# Editing a minibinder against a Micromonas GMP phosphodiesterase delta subunit domain-containing protein

The target was a GMP phosphodiesterase delta subunit domain-containing protein from Micromonas.

Target sequence: MNTAYLKRCADEDRRAKIAAGFTIDGMNMRDASTGEMLWEMNSWPSDWHVAEIQARVPARILQCPVVSRELTFSSVEKVANLRCEHRVYLDGAPDPIEVWDFDFGFVMPGSRNTWQTTVEAAGGEKMLSPTEASGRVTVRTKFTDGDATIVESAVRVFYDND

Starting binder sequence: ERKVRLMRQFLEQLWQNAKGRNFKSEKDLKEFLEIALDEFEENFEDNDTEFYLSLLEEAERFAKELSDDDDKFFAAALIEILREKIQ

Here is the predicted structure of the unmutated complex.
């Protein structure tokens, strides 16, 4: 029996256990300059990690130079180094138009935590108008323990006119 | 420094999760803290003394930022445990 193979199996079992106890309790977004709440989802569907979620946000979010994202999550298992990667895609293109990485750190077993991060807008002409972008933007999120993937999600964004 | 940032993040997480609990006694609070400290320590390769001395320094800084009497009770219990682990 190959020692490397046994280690990979044990690592996969541990990741599966973490994933089974990891939940998104809520998320919101604010204009970082004013504190205005732009979007929130406090009740996530139970199939958030297998089915695409639809999110409807006000079109004005595309005019915010900096957006604050607040994520509330719970974990049964400890996570040694929780990280989060967001990849933004347009029309299912193979390369993302934006990538953000965040490092939370240690997660106590049996804990619930709020994680606030900020995202700077890509700027200018990189983004379509809200009408053109609505339904064409997908954000793929990966939660990892260090470099090892725990869970993934996909959110399709729709931009509503004020 | 990454170690200091991680210790600060841990202390804030610990305090926030302690606030949401209804401890029946100081013993229950200390048991909660002991378990959390043991799990956090496993992430470091420092020897136990170096780890707990560093964390004690950060805990004392964190405690100075707290003003509420209940928060000070939490901080005192934590600092007591950290000092015991060093001795």
């Amino acid at each position: 029996m190959n020692t490397a193979y046994l280690k990979r199996c044990a690592d996969e079992d541990r990741r599966a256990k973490i994933a089974a106890g990891f939940t998104i309790d809520g998320m919101n977004m604010r204009d970082a300059s004013t504190g205005e709440m732009l979007w929130e989802m406090n009740s996530w569907p139970s199939d958030w990690h297998v089915a695409e979620i639809q999110a409807r946000v006000p079109a004005r979010i595309l005019q915010c130079p900096v957006v604050s994202r607040e994520l509330t999550f719970s974990s049964v298992e400890k996570v040694a180094n929780l990280r989060c990667e967001h990849r933004v895609y347009l029309d299912g293109a193979p390369d993302p138009i934006e990538v953000w990485d965040f490092d939370f750190g240690f997660v106590m077993p049996g804990s619930r935590n709020t994680w606030q991060t900020t995202v700077e807008a890509a700027g200018g002409e990189k983004m379509l108008s809200p009408t053109e972008a609505s339904g064409r933007v997908t954000v793929r999120t990966k939660f990892t323990d260090g470099d090892a993937t725990i869970v993934e999600s996909a959110v399709r964004v729709f931009y509503d006119n004020d | 420094e990454r170690k200091v940032r991680l210790m600060r993040q841990f202390l804030e997480q610990l305090w926030q999760n302690a606030k949401g609990r209804n401890f029946k006694s100081e013993k229950d609070l200390k048991e909660f803290l002991e378990i959390a400290l043991d799990e956090f320590e496993e992430n470091f390769e420092d020897n136990d003394t170096e780890f707990y001395l560093s964390l004690l320094e950060e805990a004392e800084r964190f405690a100075k930022e707290l003003s509420d009497d209940d928060d000070k009770f939490f901080a005192a219990a934590l600092i007591e445990i950290l000092r015991e682990k060093i001795q």

All structures and binding outcomes described here were computed rather than measured.

## Helix 2 and target Lys78

Once Glu39 to Tyr and Glu42 to Leu were introduced, the binder became much weaker in prediction. Both glutamates had formed salt bridges with target Lys78. Tyr39 packed against target Lys78, Phe106 and Pro109, while Leu42 made no lasting contact. Lost charge pairing may have contributed, as may the hydrogen bonds that binder Gln9 and Gln13 gave up. The starting design remained the template, the best design so far and the basis for further edits.

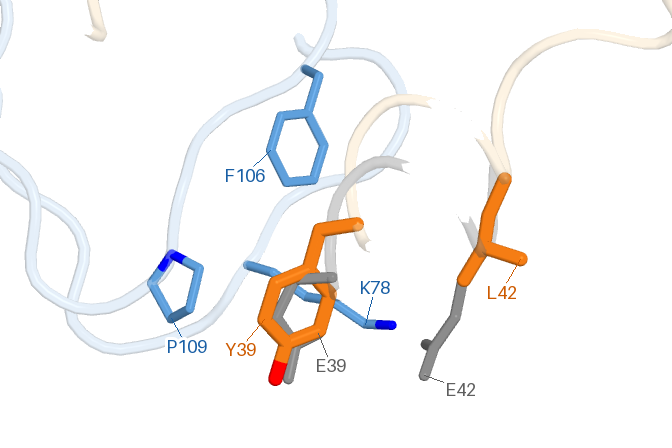
Glu39 to Tyr and Glu42 to Leu beside target Lys78, Phe106 and Pro109, with old side chains gray, new ones orange and target residues blue. The close-ups each come from a single predicted structure, whose polar contacts are dashed; the description keeps to bonds found in a majority of the models.

## Helix 1 and target residues 103 to 113

Asn17 to Tyr with Glu39 to Thr was predicted to reduce affinity sharply. Asn17, on helix 1, had rested against target Ser111 and hydrogen-bonded to Asn113 and the Arg112 backbone, an arrangement suited to a small amide. Threonine also removed the charge facing target Lys78. The mutant could not be placed reliably, so its contacts offered no explanation.

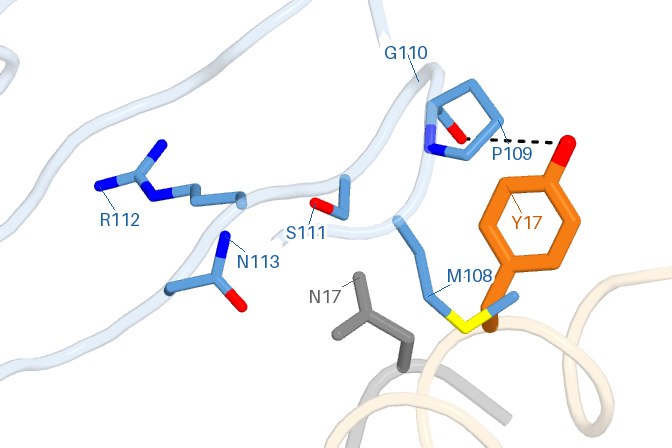
Asn17 to Tyr near target Ser111, Arg112 and Asn113.

The binder bearing Phe10 to Val and Asn17 to His engaged the target far less tightly than the template in the model. Phe10 had lain against target Phe106 and Met108. Valine may have been too short to cover them, and histidine may have fitted the hydrogen bonds of Asn17 poorly, but the binding geometry was too uncertain to tell.

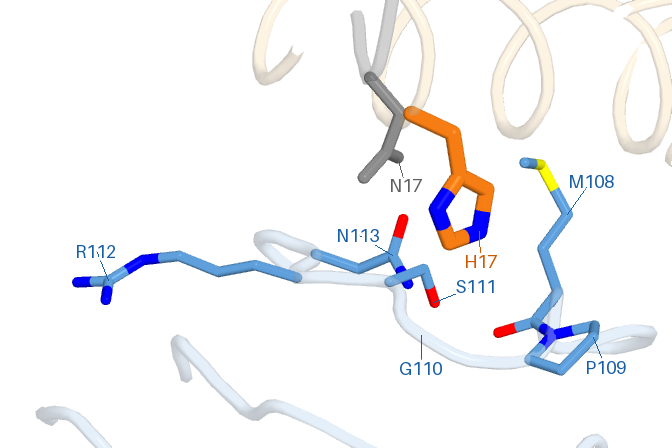
Asn17 to His near target Ser111, Arg112 and Asn113, with the mutant laid onto the template's pose.

For the mutant carrying Arg5 to Tyr and Gln9 to Ile, predicted association was strongly disfavored relative to the template. Arg5 had paired with target Asp103, and Gln9 had packed on target Phe104 and Gly105 while hydrogen-bonding to the Phe106 backbone. Tyrosine lacks the positive charge and isoleucine the polar side chain, although no dependable pose emerged to confirm either cause.

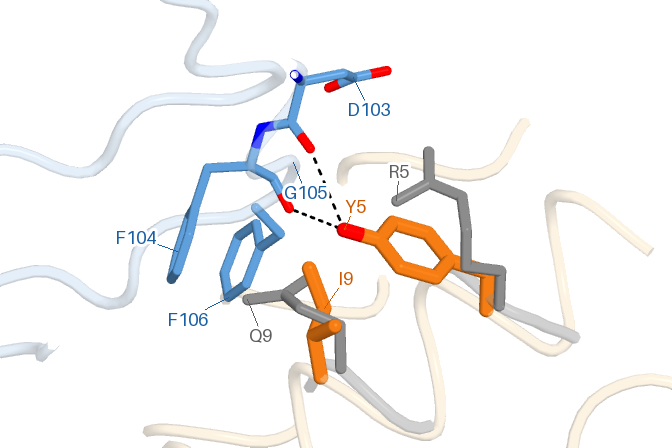
Arg5 to Tyr and Gln9 to Ile beside target Asp103, Phe104, Gly105 and Phe106.

Following Gln13 to Met and Glu42 to Asp, the binder was expected to bind much less tightly. Gln13 had hydrogen-bonded to target Asn113 and the backbone of Phe106 and Met108. Methionine packed into the same site without those bonds, probably leaving polar groups unsatisfied. The shorter Asp42 also lost the salt bridge to target Lys78, so neither edit could be singled out.

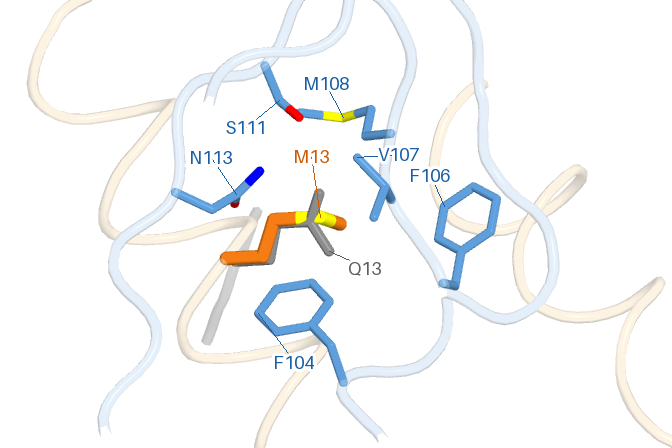
Gln13 to Met among target Phe106, Val107, Met108 and Asn113.

## Helix 2 and target Phe106

Phe40 to Trp with Phe44 to Tyr amounted to a gain in predicted binding. Trp40 kept the packing against target Phe106. Phe44 had made no consistent contact, whereas Tyr44 packed on Phe106 and hydrogen-bonded to its backbone, a role its added hydroxyl allows. Binder Gln16 also reached the target Thr114 backbone, although Gln9 lost its backbone bond and Phe32 and Ala36 drew away from target Met108. The new aromatic and polar contacts plausibly outweighed these losses, and both edits entered the template.

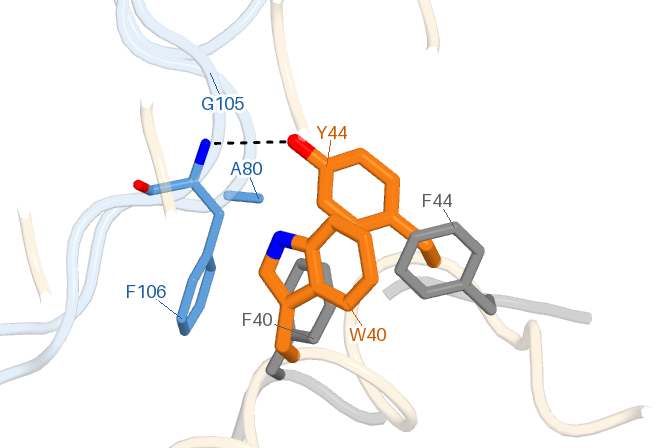
Phe40 to Trp and Phe44 to Tyr near target Ala80, Gly105 and Phe106.

## Contacts along both helices

With Gln9 to Lys and Glu42 to Asp in place, the modelled binder became much weaker than the new template. Lys9 exchanged packing on target Phe104 for a hydrogen bond to its backbone, and position 42 only grazed target Lys78 before and after. Binder Arg2 and Arg5 lost their bonds to target Asp103, and Gln16 its bond to Thr114, suggesting that helix 1 was less well seated.

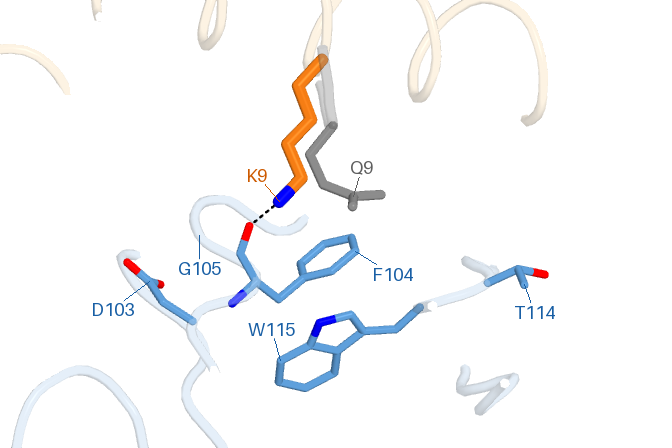
Gln9 to Lys near target Asp103, Phe104 and Thr114.

Asn17 to Tyr with Phe32 to Ile was predicted to lower affinity greatly. Tyr17 retained packing on target Met108 but lost the contact with Ser111 and the bond to the Arg112 backbone. On helix 2, Ile32 gave up the faint contact Phe32 had made with Met108. Together with the earlier Asn17 mutants, this suggested that a ring fitted poorly in place of the small amide.

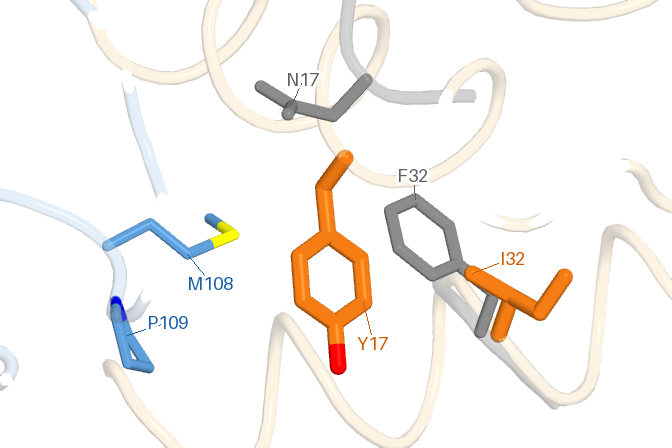
Asn17 to Tyr and Phe32 to Ile near target Met108 and Pro109, with the template laid onto the mutant's pose.

The mutant bearing Ala36 to Leu and Glu39 to Met was computed to hold the target far less tightly than the template. Leu36 packed on target Met108, which alanine had scarcely reached. Met39 kept the contact with target Phe106 and added Pro109, but gave up the Lys78 salt bridge. The added hydrophobic contact brought no net benefit, and the contacts did not clearly explain so large a loss.

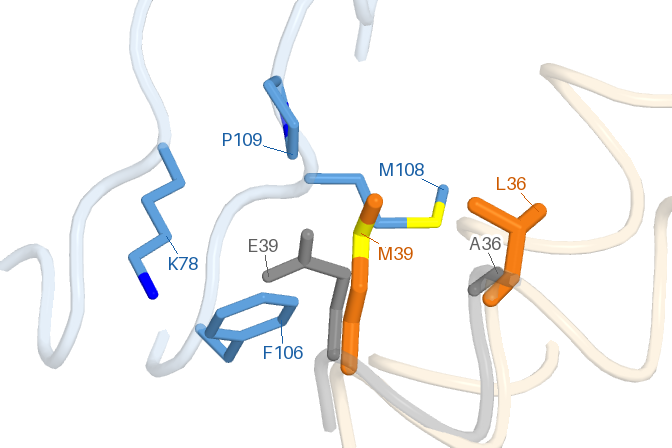
Ala36 to Leu and Glu39 to Met beside target Lys78, Phe106, Met108 and Pro109.

With Phe10 to Tyr and Glu39 to Tyr, modelled association was heavily disfavored. The first edit added a hydroxyl to a ring that had packed on hydrophobic target Phe106 and Met108, and the second put a bulky ring in place of the partner of target Lys78. Either could have been costly, but the mutant's position on the target was unresolved.

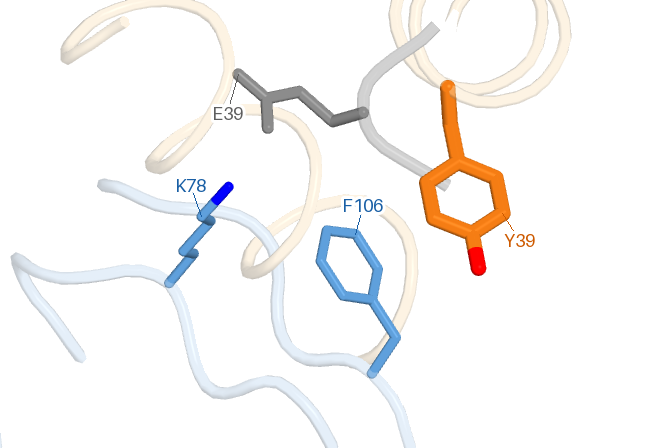
Glu39 to Tyr near target Lys78 and Phe106, with the mutant laid onto the template's pose.

## Side chains facing target Gly105 and Met108

After Leu6 to Phe and Phe32 to Trp, the binder was expected to bind less tightly. The larger rings turned marginal contacts into packing, Phe6 against target Asp103, Phe104 and Gly105, and Trp32 against target Met108. Binder Glu39, however, lost its salt bridge to target Lys78. The extra bulk may have shifted the helices unfavorably.

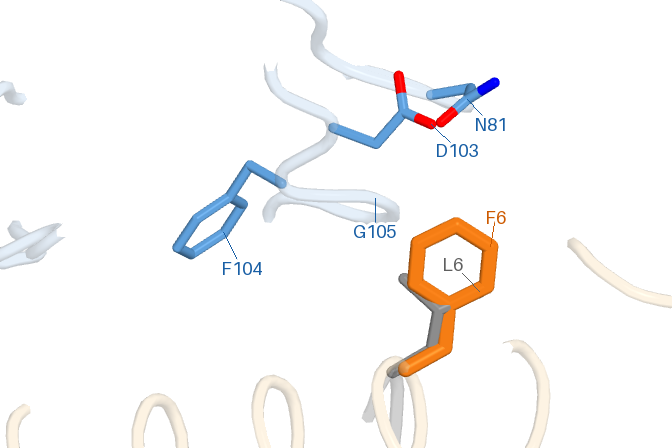
Leu6 to Phe beside target Asp103, Phe104 and Gly105.

Leu14 to Ala with Phe32 to Trp represented a loss for predicted binding. Trp32 again packed on target Met108, but Ala14 on helix 1 hardly reached this residue, which leucine had covered. Binder Asn17 also left Met108, and Arg5 and Gln16 lost bonds to the target backbone, although Gln9 and Glu42 regained polar contacts. Tryptophan apparently did not substitute for the packing supplied by helix 1.

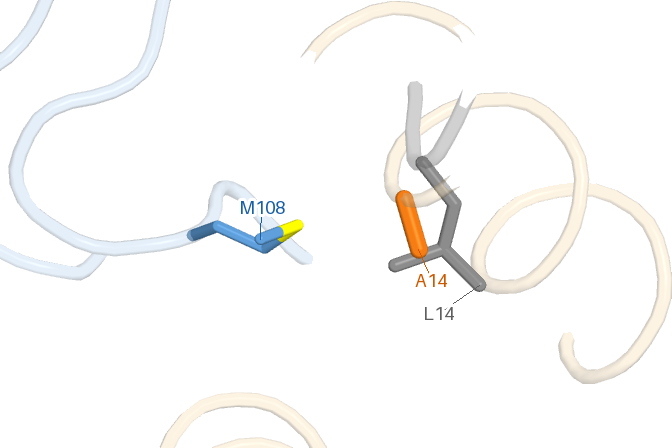
Leu14 to Ala beside target Met108.

## Binder position 39 and the helix 1 contacts

Once Leu6 to Phe and Glu39 to Ile were made, the binder became weaker in the model. Phe6 packed only on target Gly105 this time, and the neighboring binder Arg5 lost its bond to the target Asp103 backbone. Ile39 lay against target Phe106 and Pro109 without the Lys78 salt bridge. Both Phe6 mutants had thus fallen behind, hinting that the ring was unhelpful, though it was never tested alone.

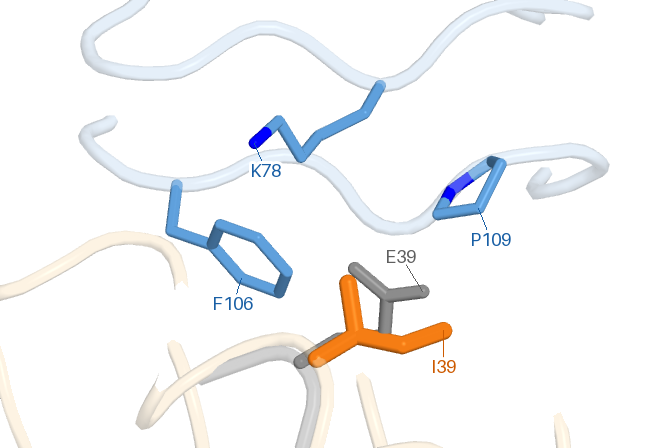
Glu39 to Ile near target Lys78, Phe106 and Pro109.

Asn17 to Lys with Glu39 to Asp was predicted to cut affinity severely. Lysine replaced the compact amide that had bonded to the target Arg112 backbone with a long, charged chain. Aspartate kept the negative charge at position 39 but shortened its reach toward target Lys78. No trustworthy pose was obtained, leaving the cause open.

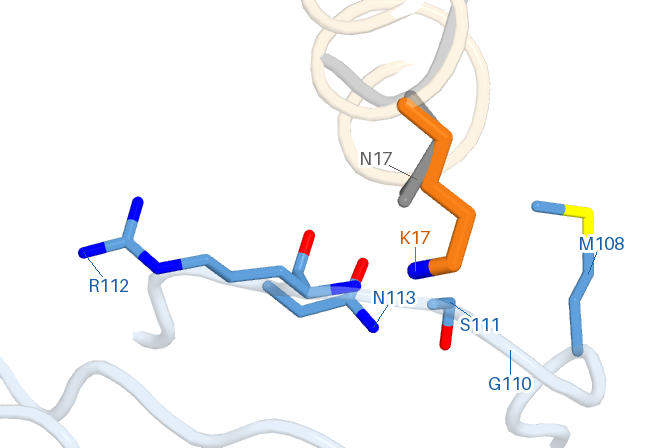
Asn17 to Lys near target Met108, Ser111, Arg112 and Asn113, with the mutant laid onto the template's pose.

The binder bearing Gln9 to Asn and Glu39 to Leu was predicted to engage the target more tightly than the template. Asn9 kept the packing on target Phe104 and added hydrogen bonds to the backbone of Asp103 and Phe104. Binder Leu6 settled against Asp103 as Arg5 lost its bond there. Leu39 traded the Lys78 salt bridge for packing on target Pro109 alongside Phe106, showing that the bridge was dispensable in this combination. Because Met39 and Ile39 had made similar contacts in unsuccessful mutants, the shorter amide at position 9 was a plausible source of the gain, though not an isolated one. Both edits were carried forward.

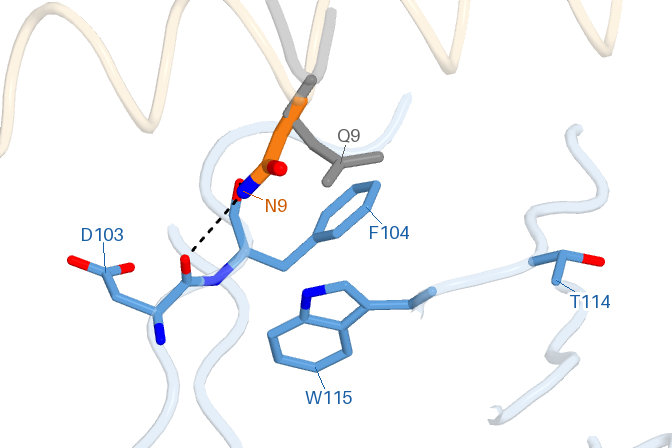
Gln9 to Asn near target Asp103, Phe104 and Thr114.

## Contacts with target Ala80 and Thr114

For the mutant carrying Glu12 to Lys and Asn43 to Val, predicted association was about on par with the template. Glu12 on helix 1 had lacked a stable partner, whereas Lys12 hydrogen-bonded to target Thr114. Val43 on helix 2 preserved packing on target Ala80 and Phe106 but lost the bond to the Ala80 backbone. The changes may have offset each other, and the template was retained.

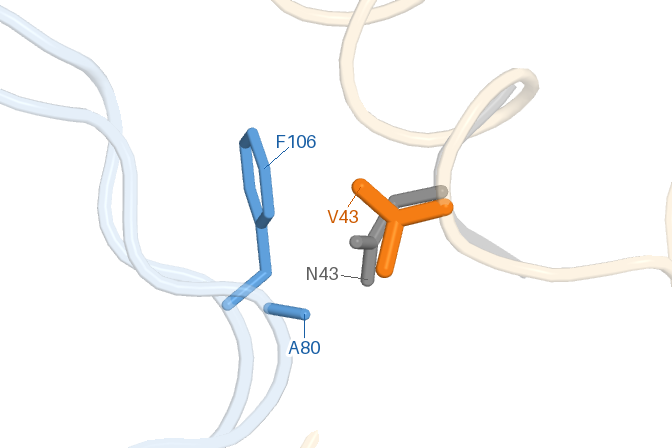
Asn43 to Val beside target Ala80 and Phe106.

## What the target favored

The best design combined Gln9 to Asn, Glu39 to Leu, Phe40 to Trp and Phe44 to Tyr. Its predicted binding was far better than that of the starting design, and its interface was modelled with confidence.

Final binder sequence: ERKVRLMRNFLEQLWQNAKGRNFKSEKDLKEFLEIALDLWEENYEDNDTEFYLSLLEEAERFAKELSDDDDKFFAAALIEILREKIQ

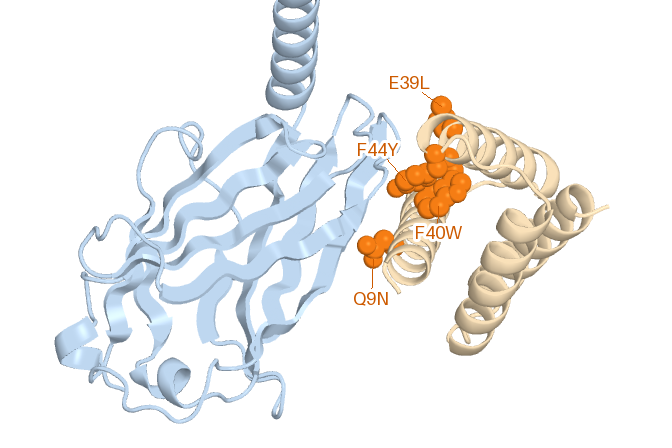
The whole final complex, with the target pale blue, the binder pale orange and side chains that differ from the start shown as orange spheres.

The predictions favored hydrophobic cover over target Phe106 and Met108. Binder Phe10 contacted both, Leu14 covered Met108, and Leu39, Trp40 and Tyr44 gathered around Phe106, with Tyr44 also bonding to its backbone.

They also favored amides facing the target's exposed backbone: binder Asn9 at Asp103 and Phe104, Gln13 at Phe106 and Met108, Gln16 at Thr114, and Asn17 at Arg112. Binder Asn43 did the same at target Ala80, although valine was tolerated there alongside Lys12. At the edges, binder Arg2 paired with target Asp103, and Arg21 bonded to the target Gly110 backbone.

Since every edit was tested in a pair, the cautions remain inferences. The predictions argued against replacing binder Phe10, Gln13 or Asn17, shrinking Leu14, putting isoleucine or lysine at position 9, or adding bulk at positions 6, 32 and 36. Extra packing did not reliably help, and the favored mutants combined it with new hydrogen bonds to the target backbone.